The target is a DUF1292 domain-containing protein from Ezakiella, possibly a single domain of it: MPESLAVFNESGEATNYLVQARFDLNGQEYIAISSAEDLSDELLFLRVEIDGSGNTIYTEPFPMETRKLEEKYKSIKKLLN

The starting binder is an antibody Fv: VH: EVQLVESGGGLVQPGGSLRLSCAASGFDLEYFSMHWVRQAPGKGLEWVAYIGEDGDTISYADSVKGRFTISADTSKNTAYLQMNSLRAEDTAVYYCARISPVVLPGRAFYYWGQGTLVTVSS VL: DIQMTQSPSSLSASVGDRVTITCRASQSSDYSLAWYQQKPGKAPKLLIYSASSLASGVPSRFSGSRSGTDFTLTISSLQPEDFATYYCQQRYYTTVTFGQGTKVEIK

Predicted starting complex, target first:
């Protein structure tokens, strides 16, 4: 079963995403997600971090990382086919 | 299929140098980090070094800092461990290892080479 | 300052016994914890990743669990092929730490 993630806006409304991949880049963990409700194939990437209490949190990657994240994802996708 | 093959081990005198190679196939090294892990005879596993996908994010165990250098040549799909100022306690089987693919979270070493033996002895 | 304390260092057990190996982390990093099996002359083999997830092709008699910073590998019914040394491992960003290992001998 594909993993899913709910992301809440300022109004408390949730958008559900499907987790397409989990992977590392230079020691940092990321996830690639796509909207479960939108037919677009657009991917978003989030950093996976552990806060001081041991909880998993997701943060926005730096803009300069985006190209490398896309390239890493495509390479991983090739290996899975 | 993913394969990692170490080479370059052998017998070397204390103070000498040796370069190990880790030839990768089944994936592009440009898009994966690499680790070296060693195991002295009869002893446990000891992590040695890490090189990230950018070729610049690098870490070493304290026991080898200043003496060992990890590098990668993506055009040859090969990682290297340059070992200088070798000591008897560096005698070990050296493995290269890569983490799991994207569908297996938790950054564990799923792929290992067969290892190459380095013996440091006069 | 990550340390892994693994116990026991060795044990002997009979085929069919339940075997438990414990690893205690000095810091919380539970999403990275893995268990490996290593037989003499061979490279380590991944058994458990993310503290409790079974790696592909690993028999279901192996299981992993976590309680706080204490992690446990359990073999529910020891088989002759389980003679090996077992290591826990955690990773924090670019650095990796292994436990000292537990040698399992079958009587």
């Amino acid at each position: 079963m594909p993993e899913s993630l709910a992301v809440f806006n300022e109004s408390g409304e949730a958008t559900n995403y499907l987790v397409q991949a989990r992977f590392d880049l230079n020691g940092q963990e990321y996830i690639a997600i796509s909207s479960a409700e939108d037919l677009s194939d657009e991917l978003l990437f989030l950093r996976v971090e552990i806060d001081g209490s041991g909880n998993t949190i997701y943060t926005e990657p730096f803009p300069m990382e985006t190209r490398k994240l896309e390239e890493k994802y495509k390479s991983i996708k090739k290996l899975l086919n | 299929e993913v394969q990692l093959v170490e080479s370059g081990g052998g017998l070397v005198q204390p103070g000498g140098s040796l370069r190990l190679s880790c030839a990768a196939s089944g994936f592009d090294l440009e898009y994966f980090s690499m680790h070296w892990v060693r195991q002295a005879p009869g002893k446990g596993l000891e992590w040695v070094a890490y090189i990230g996908e950018d070729g610049d994010t690098i870490s070493y165990a304290d026991s080898v800092k200043g003496r060992f250098t990890i590098s990668a040549d993506t055009s040859k799909n090969t990682a290297y461990l340059q070992m200088n100022s070798l000591r008897a306690e560096d005698t070990a089987v050296y493995y290269c290892a890569r983490i799991s693919p994207v569908v297996l979270p938790g950054r564990a070493f799923y792929y290992w080479g067969q290892g190459t033996l380095v013996t440091v002895s006069s | 300052d990550i340390q892994m304390t693994q116990s026991p260092s060795s044990l002997s057990a009979s085929v069919g016994d339940r075997v438990t190996i414990t690893c205690r982390a000095s810091q919380s990093s539970d999403y990275s914890l893995a268990w490996y099996q290593q037989k003499p002359g061979k490279a380590p083999k991944l058994l458990i990743y993310s503290a409790s997830s079974l790696a592909s092709g690993v028999p279901s008699r192996f299981s992993g669990s976590r309680s706080g910073t204490d992690f446990t590998l359990t073999i529910s019914s020891l088989q002759p092929e389980d003679f090996a040394t077992y290591y826990c491992q955690q990773r924090y960003y670019t650095t990796v730490t292994f436990g000292q290992g537990t040698k399992v001998e079958i009587k």

The site spans a target strand from V19 to L25, the turn at N26 and G27, neighbouring strand residues E29, V48 and I50, and a helical stretch from E71 to L79 with its short tail. Antibody residues are labelled heavy or light and numbered sequentially along each chain; all others are the target's. Every structure and binding change here is computed by a model, not measured.

## Heavy F32R/light S28N

These mutations lie in CDR-H1 and CDR-L1. The starting sequence has no reliable pose, so neither old residue has assignable contacts. The design ranks worse and is equally unsettled, leaving no structural explanation.

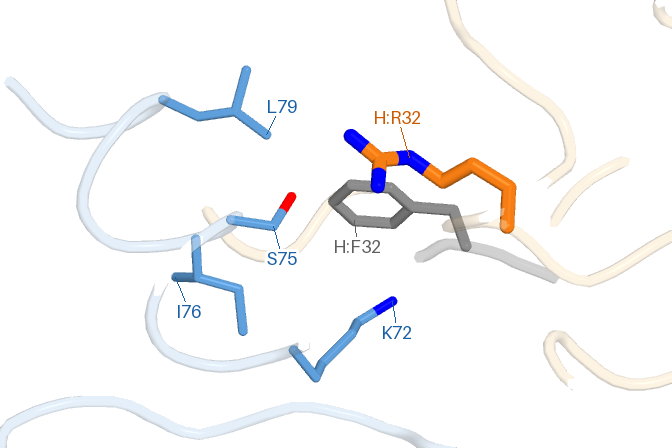
Heavy F32R beside target K72, S75, I76 and L79, with the old side chain gray, the new one orange and target residues blue. These views use one predicted model apiece and draw its polar contacts as dashes; the text counts only contacts that most of the models share.

## Heavy G52R/E53M

Two CDR-H2 residues without known partners give way to long side chains, one positive and one nonpolar. The modelled interaction gets weaker, and no dependable pose emerges.

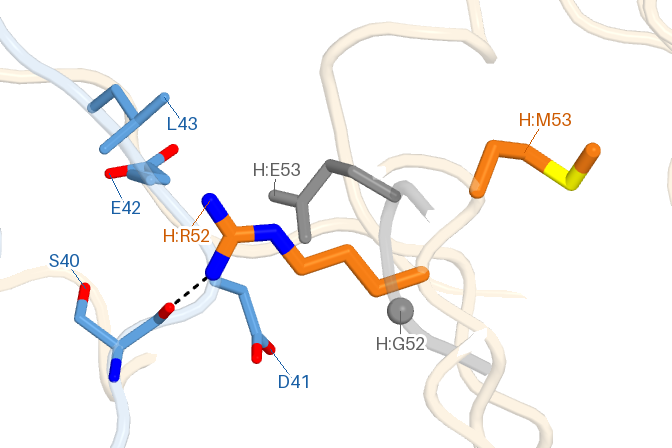
Heavy G52R/E53M near target S40 to L43, with the old binder laid onto the new pose.

## Heavy F27L/E53I

Aliphatic side chains replace a CDR-H1 ring and the CDR-H2 acid, both still unplaced on the target. This design ranks worse, with a pose too uncertain to interpret.

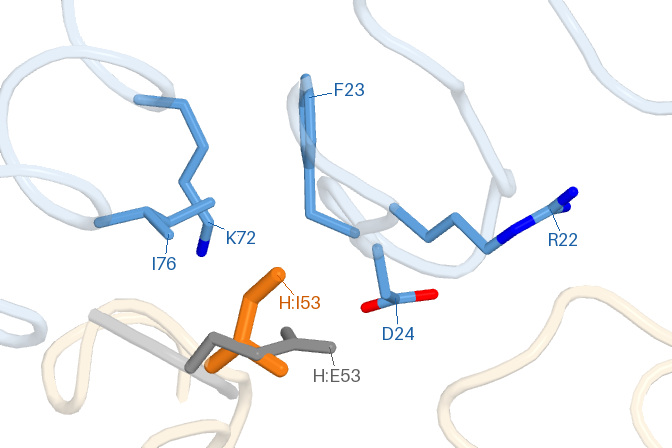
Heavy E53I near target R22, F23, D24, K72 and I76, with the old binder laid onto the new pose.

## Heavy F32R/E53L

Arginine returns at heavy 32, now with leucine at heavy 53; again there are no established contacts to lose. The predicted interaction gets weaker and docking stays unresolved. The starting sequence remains the parent sequence.

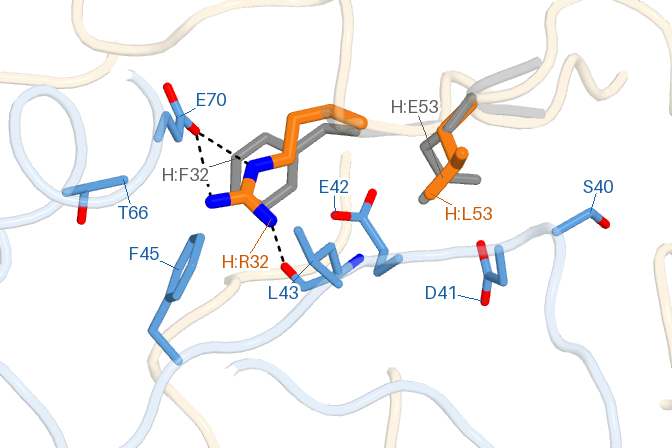
Heavy F32R/E53L near target S40 to L43, F45, T66 and E70, with the old binder laid onto the new pose.

## Heavy R107Q/light S32Y

CDR-H3 gives up a positive charge and CDR-L1 gains a ring, at positions with no defined partners. The design ranks better and becomes the parent sequence.

A credible pose appears. Heavy Q107 hydrogen-bonds to the R22 backbone and lies against D24 and E29, while light Y32 grazes E29, V48 and I50. Neutral glutamine may sit more easily near R22 than another arginine would, though either mutation could be responsible.

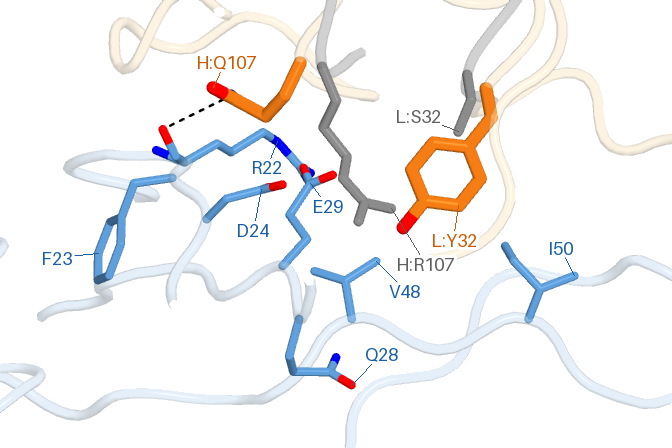
Heavy R107Q/light S32Y among target R22, D24, E29, V48 and I50.

## Heavy G52L/light Y31F/R91P

Heavy G52 skims N26. Light Y31 hydrogen-bonds to R22 and E29 and rests on E29, V48 and I50, and light R91 forms a salt bridge with D24. The design ranks far worse, and the pose dissolves. Crowding near N26, lost polar contacts and a proline-constrained CDR-L3 are all possible causes.

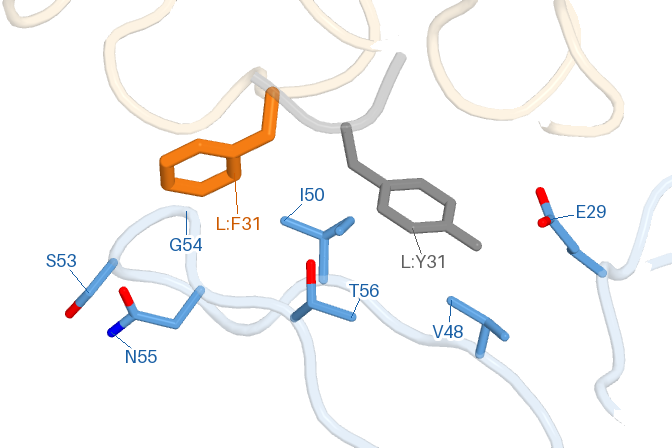
Light Y31F near target E29, V48 and I50, with the variant laid onto the earlier design's pose.

## Heavy S100F/V102I/F109P

Of these CDR-H3 residues, only V102 has a regular partner, L80. The modelled interaction gets stronger, and all three mutations are carried forward.

Heavy F100 now covers D24 and heavy I102 meets I76, while heavy P109 stays off the target. Heavy L104 gains A21 and I76, and heavy F32 gains S75, although heavy Q107 leaves D24 and light Y31 leaves I50. Fuller nonpolar packing between strand and helix probably explains the gain.

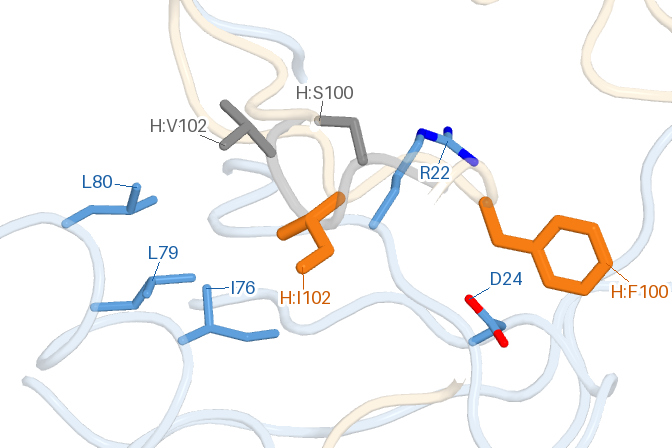
Heavy S100F/V102I facing target R22, D24, I76, L79 and L80.

## Heavy E30I/Y111L

Heavy E30 has no lasting contact, and heavy Y111 only brushes L79. The ranking is essentially unchanged, so the parent sequence stays. Neither new side chain engages the target, though heavy R98 picks up L79. Both positions seem peripheral.

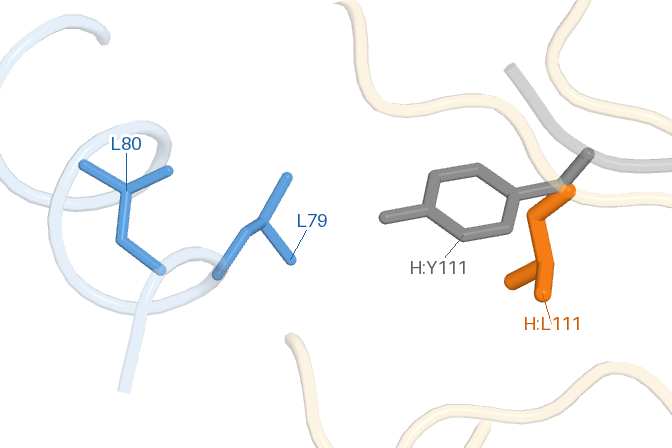
Heavy Y111L near target L79 and L80.

## Heavy E30Y/light D30S

Two acids are replaced: heavy E30, which is free of the target, and light D30, which leans on I50. The design ranks about level and is not adopted. Heavy Y30 just reaches K68, and light S30 lets go of I50, suggesting that this edge contact is worth little.

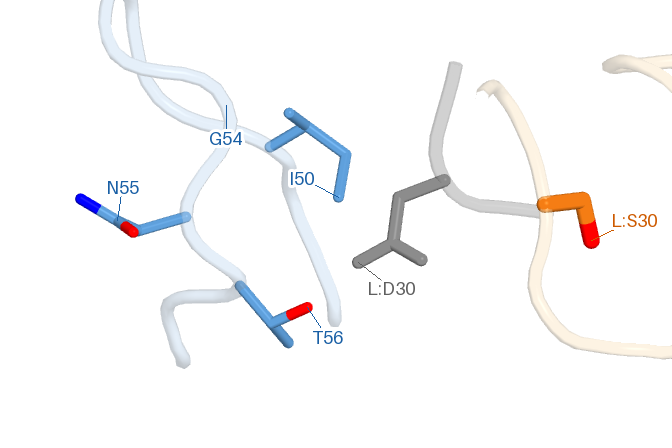
Light D30S near target I50, G54, N55 and T56.

## Heavy V103P/light Y32L

Heavy V103 lies against R22 and shares a backbone-to-backbone hydrogen bond with it. Light Y32 by now both touches and hydrogen-bonds to E29. The modelled interaction gets much weaker.

Heavy P103 still touches R22, but the hydrogen bond is gone. Light L32 loses E29, and heavy F100 loses D24. Proline has no amide hydrogen and restricts the backbone, so disrupted pairing with the strand is a likely cause, alongside the light-chain loss.

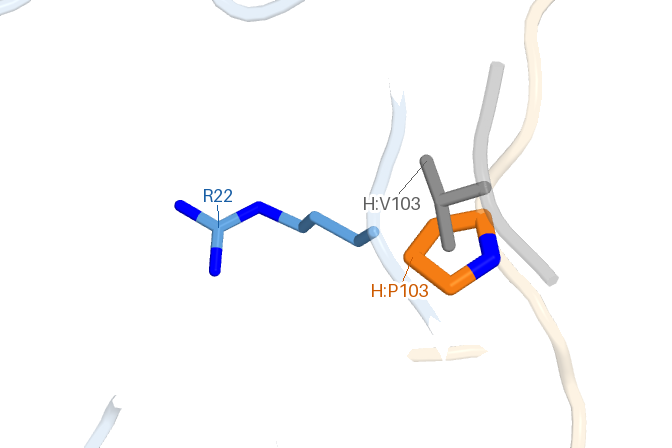
Heavy V103P beside target R22.

## Heavy D54E/light T94N

Heavy D54 sits against N26 with a backbone hydrogen bond, and light T94 grazes G27. This pair ranks far worse.

Light N94 still grazes G27. Heavy E54 leaves N26 for salt bridges with R67 and K68, close to the like-charged E71. Heavy D56 also pairs with K68, while heavy Y50 and T57 take up N26. CDR-H2 seems to shift, and repulsion or a poorer fit at the turn may outweigh the new ion pairs.

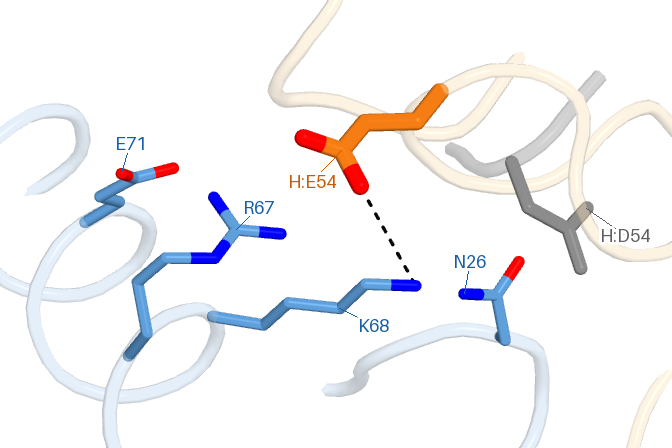
Heavy D54E among target N26, R67, K68 and E71.

## Heavy Q107D/light Y32M

In the parent sequence, heavy Q107 now rests on L80, and light Y32 holds E29 by packing and a hydrogen bond. The predicted interaction holds steady, and neither mutation is kept.

Heavy D107 hardly reaches L80, light M32 stays against E29, and light Y31 regains I50. Methionine preserves a contact that leucine did not, so reach may matter more at light 32 than the hydroxyl.

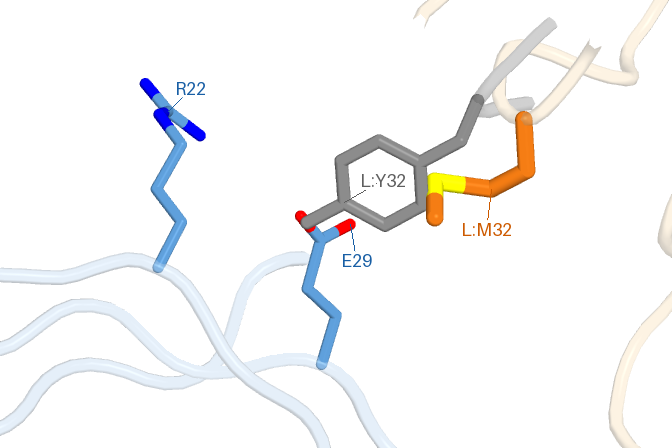
Light Y32M beside target R22 and E29.

## Heavy S33L/light Y93R

Heavy S33 has no consistent partner, and light Y93 only skims G27. The design ranks far worse and no longer docks reliably. Such sparse contacts do not explain the drop; added bulk or charge might disturb neighbouring loops.

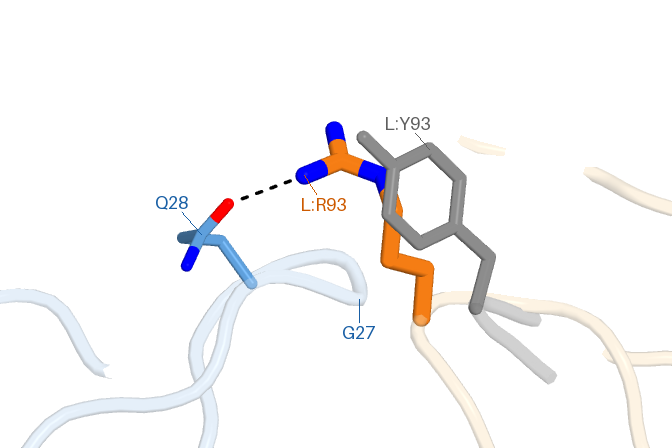
Light Y93R near target G27 and Q28.

## Heavy P109D/Y110L

Both residues lie at the base of CDR-H3, clear of the target. The modelled interaction gets stronger, making this the parent sequence.

The replacements make no direct contact either. Heavy S33, however, gains a hydrogen bond to D24, light R91 moves its salt bridge from D24 to E29, and heavy Y31 releases E71. The benefit is probably indirect, through the way the loops are seated.

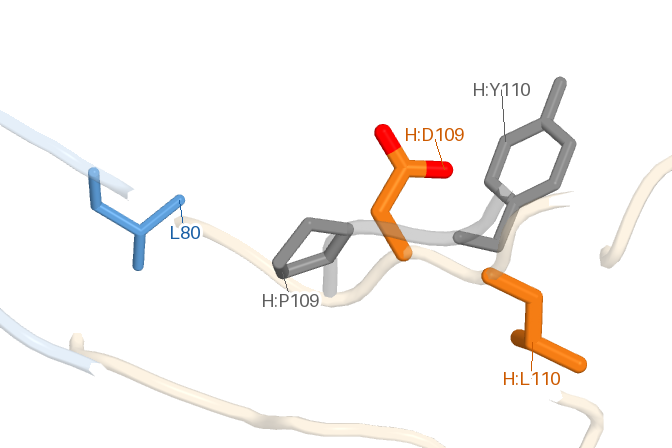
Heavy P109D/Y110L with target L80.

## Heavy D54S/P105N/Y111F

Heavy D54 holds N26, heavy P105 lies on Q20, and heavy Y111 brushes L80. The combination ranks worse.

Heavy S54 keeps the backbone bond to N26 and adds another hydrogen bond, heavy N105 pairs with the Q20 backbone, and heavy F111 loses contact. Meanwhile heavy S33 loses its bond to D24, heavy L104 leaves A21, and light R91 stops packing against E29. Without proline, CDR-H3 may be looser, at a cost the new bonds do not repay.

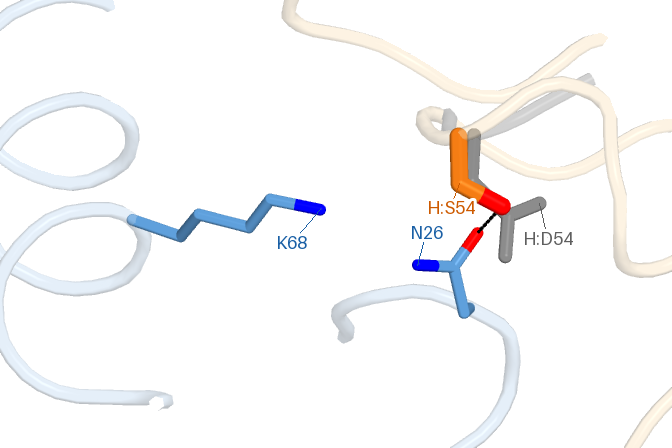
Heavy D54S near target N26 and K68.

## Heavy L104F/light Y31M

Heavy L104 sits among A21, I76 and L80. Light Y31 hydrogen-bonds to R22 and E29 and lies against E29 and V48. The design ranks better, and both mutations enter the parent sequence.

Heavy F104 keeps leucine's partners and adds K77. Light M31 gives up the hydrogen bonds and spreads over R22, V48 and I50. Heavy V103 and P105 reach M1, and heavy Q107 bonds to the L79 backbone, while heavy V2, F32 and P105 release L79, K72 and Q20 respectively. Better filling of two largely nonpolar patches is the likely advantage, though their shares cannot be separated.

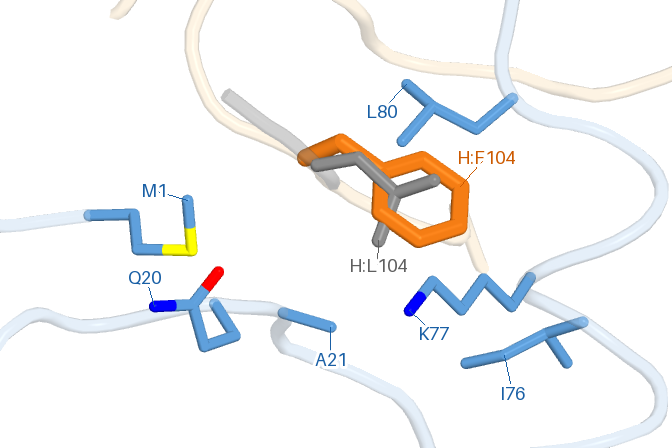
Heavy L104F among target M1, Q20, A21, I76, K77 and L80.

## Heavy F32Q/F100Y/light M31I

Heavy F32 covers S75, I76 and L79, heavy F100 covers D24, and light M31 spans R22, V48 and I50. The ranking scarcely moves, and the parent sequence stands.

Heavy Y100 retains D24, but heavy Q32 only grazes the helix and light I31 only grazes I50. New hydrogen bonds from light S28 and D30 to the backbone of G52 and I50 may offset the thinner packing.

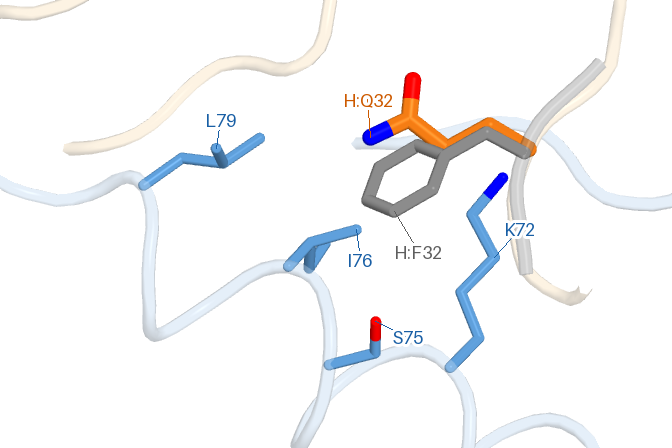
Heavy F32Q facing target K72, S75, I76 and L79.

## Heavy F100P/light S29Y/Y93R

Heavy F100 rests on D24, light S29 on I50, and light Y93 just touches G27. The modelled interaction gets much weaker.

Heavy P100 and light Y29 lose their partners, while light R93 still skims G27. Heavy F27 gains L79 and heavy F104 gains Y73, but the M1 contacts and heavy Q107's bond to L79 disappear. Proline may distort CDR-H3, although light Y93R also featured in an earlier large drop.

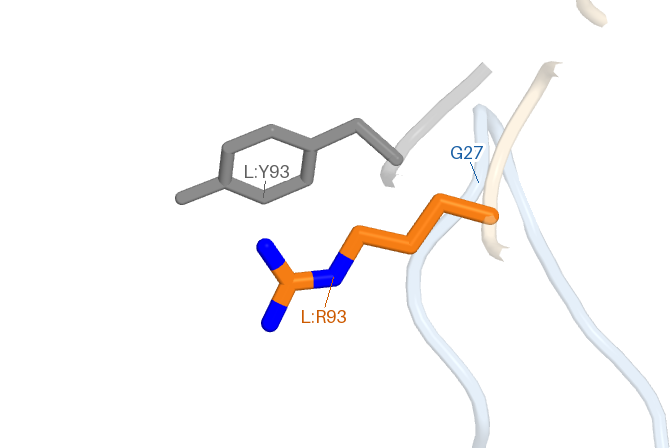
Light Y93R beside target G27.

## What the target wants

The best design carries heavy S100F/V102I/L104F/R107Q/F109D/Y110L and light Y31M/S32Y. It ranks far better than the start and has a confidently predicted interface: VH: EVQLVESGGGLVQPGGSLRLSCAASGFDLEYFSMHWVRQAPGKGLEWVAYIGEDGDTISYADSVKGRFTISADTSKNTAYLQMNSLRAEDTAVYYCARIFPIVFPGQADLYWGQGTLVTVSS VL: DIQMTQSPSSLSASVGDRVTITCRASQSSDMYLAWYQQKPGKAPKLLIYSASSLASGVPSRFSGSRSGTDFTLTISSLQPEDFATYYCQQRYYTTVTFGQGTKVEIK

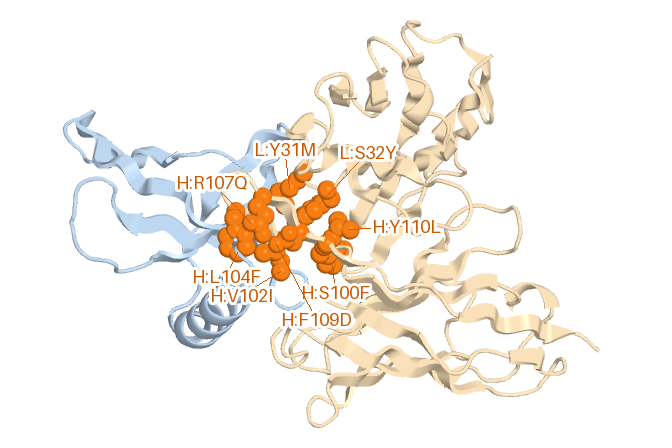
The final complex, with the target pale blue, the binder pale orange and side chains that differ from the start as orange spheres.

The predictions favor a largely nonpolar CDR-H3 bridging strand and helix: an aromatic ring at heavy 100 over D24, isoleucine at heavy 102 on I76, and phenylalanine at heavy 104 among A21, I76, K77 and L80. Heavy V103 pairs with the R22 backbone, heavy P105 meets M1, and heavy Q107 bonds to the backbone of L79 and N81. Heavy D109 and L110 appear to help from behind.

On one flank, heavy Y31 and F32 lie along the helix, heavy E53 forms a salt bridge with K72, and heavy E53 and D54 hold N26. On the other, the model favors long side chains at light 31 and 32, covering R22, V48, I50 and E29, with light R91 bonded to the G27 backbone.

Changes to avoid, all seen only in combinations, include proline at heavy 100, heavy 103 or light 91, larger residues at heavy 33, 52 or 54, and arginine at light 93. Broad packing and intact backbone pairing appear to count for more than extra salt bridges or hydrogen bonds at the rim.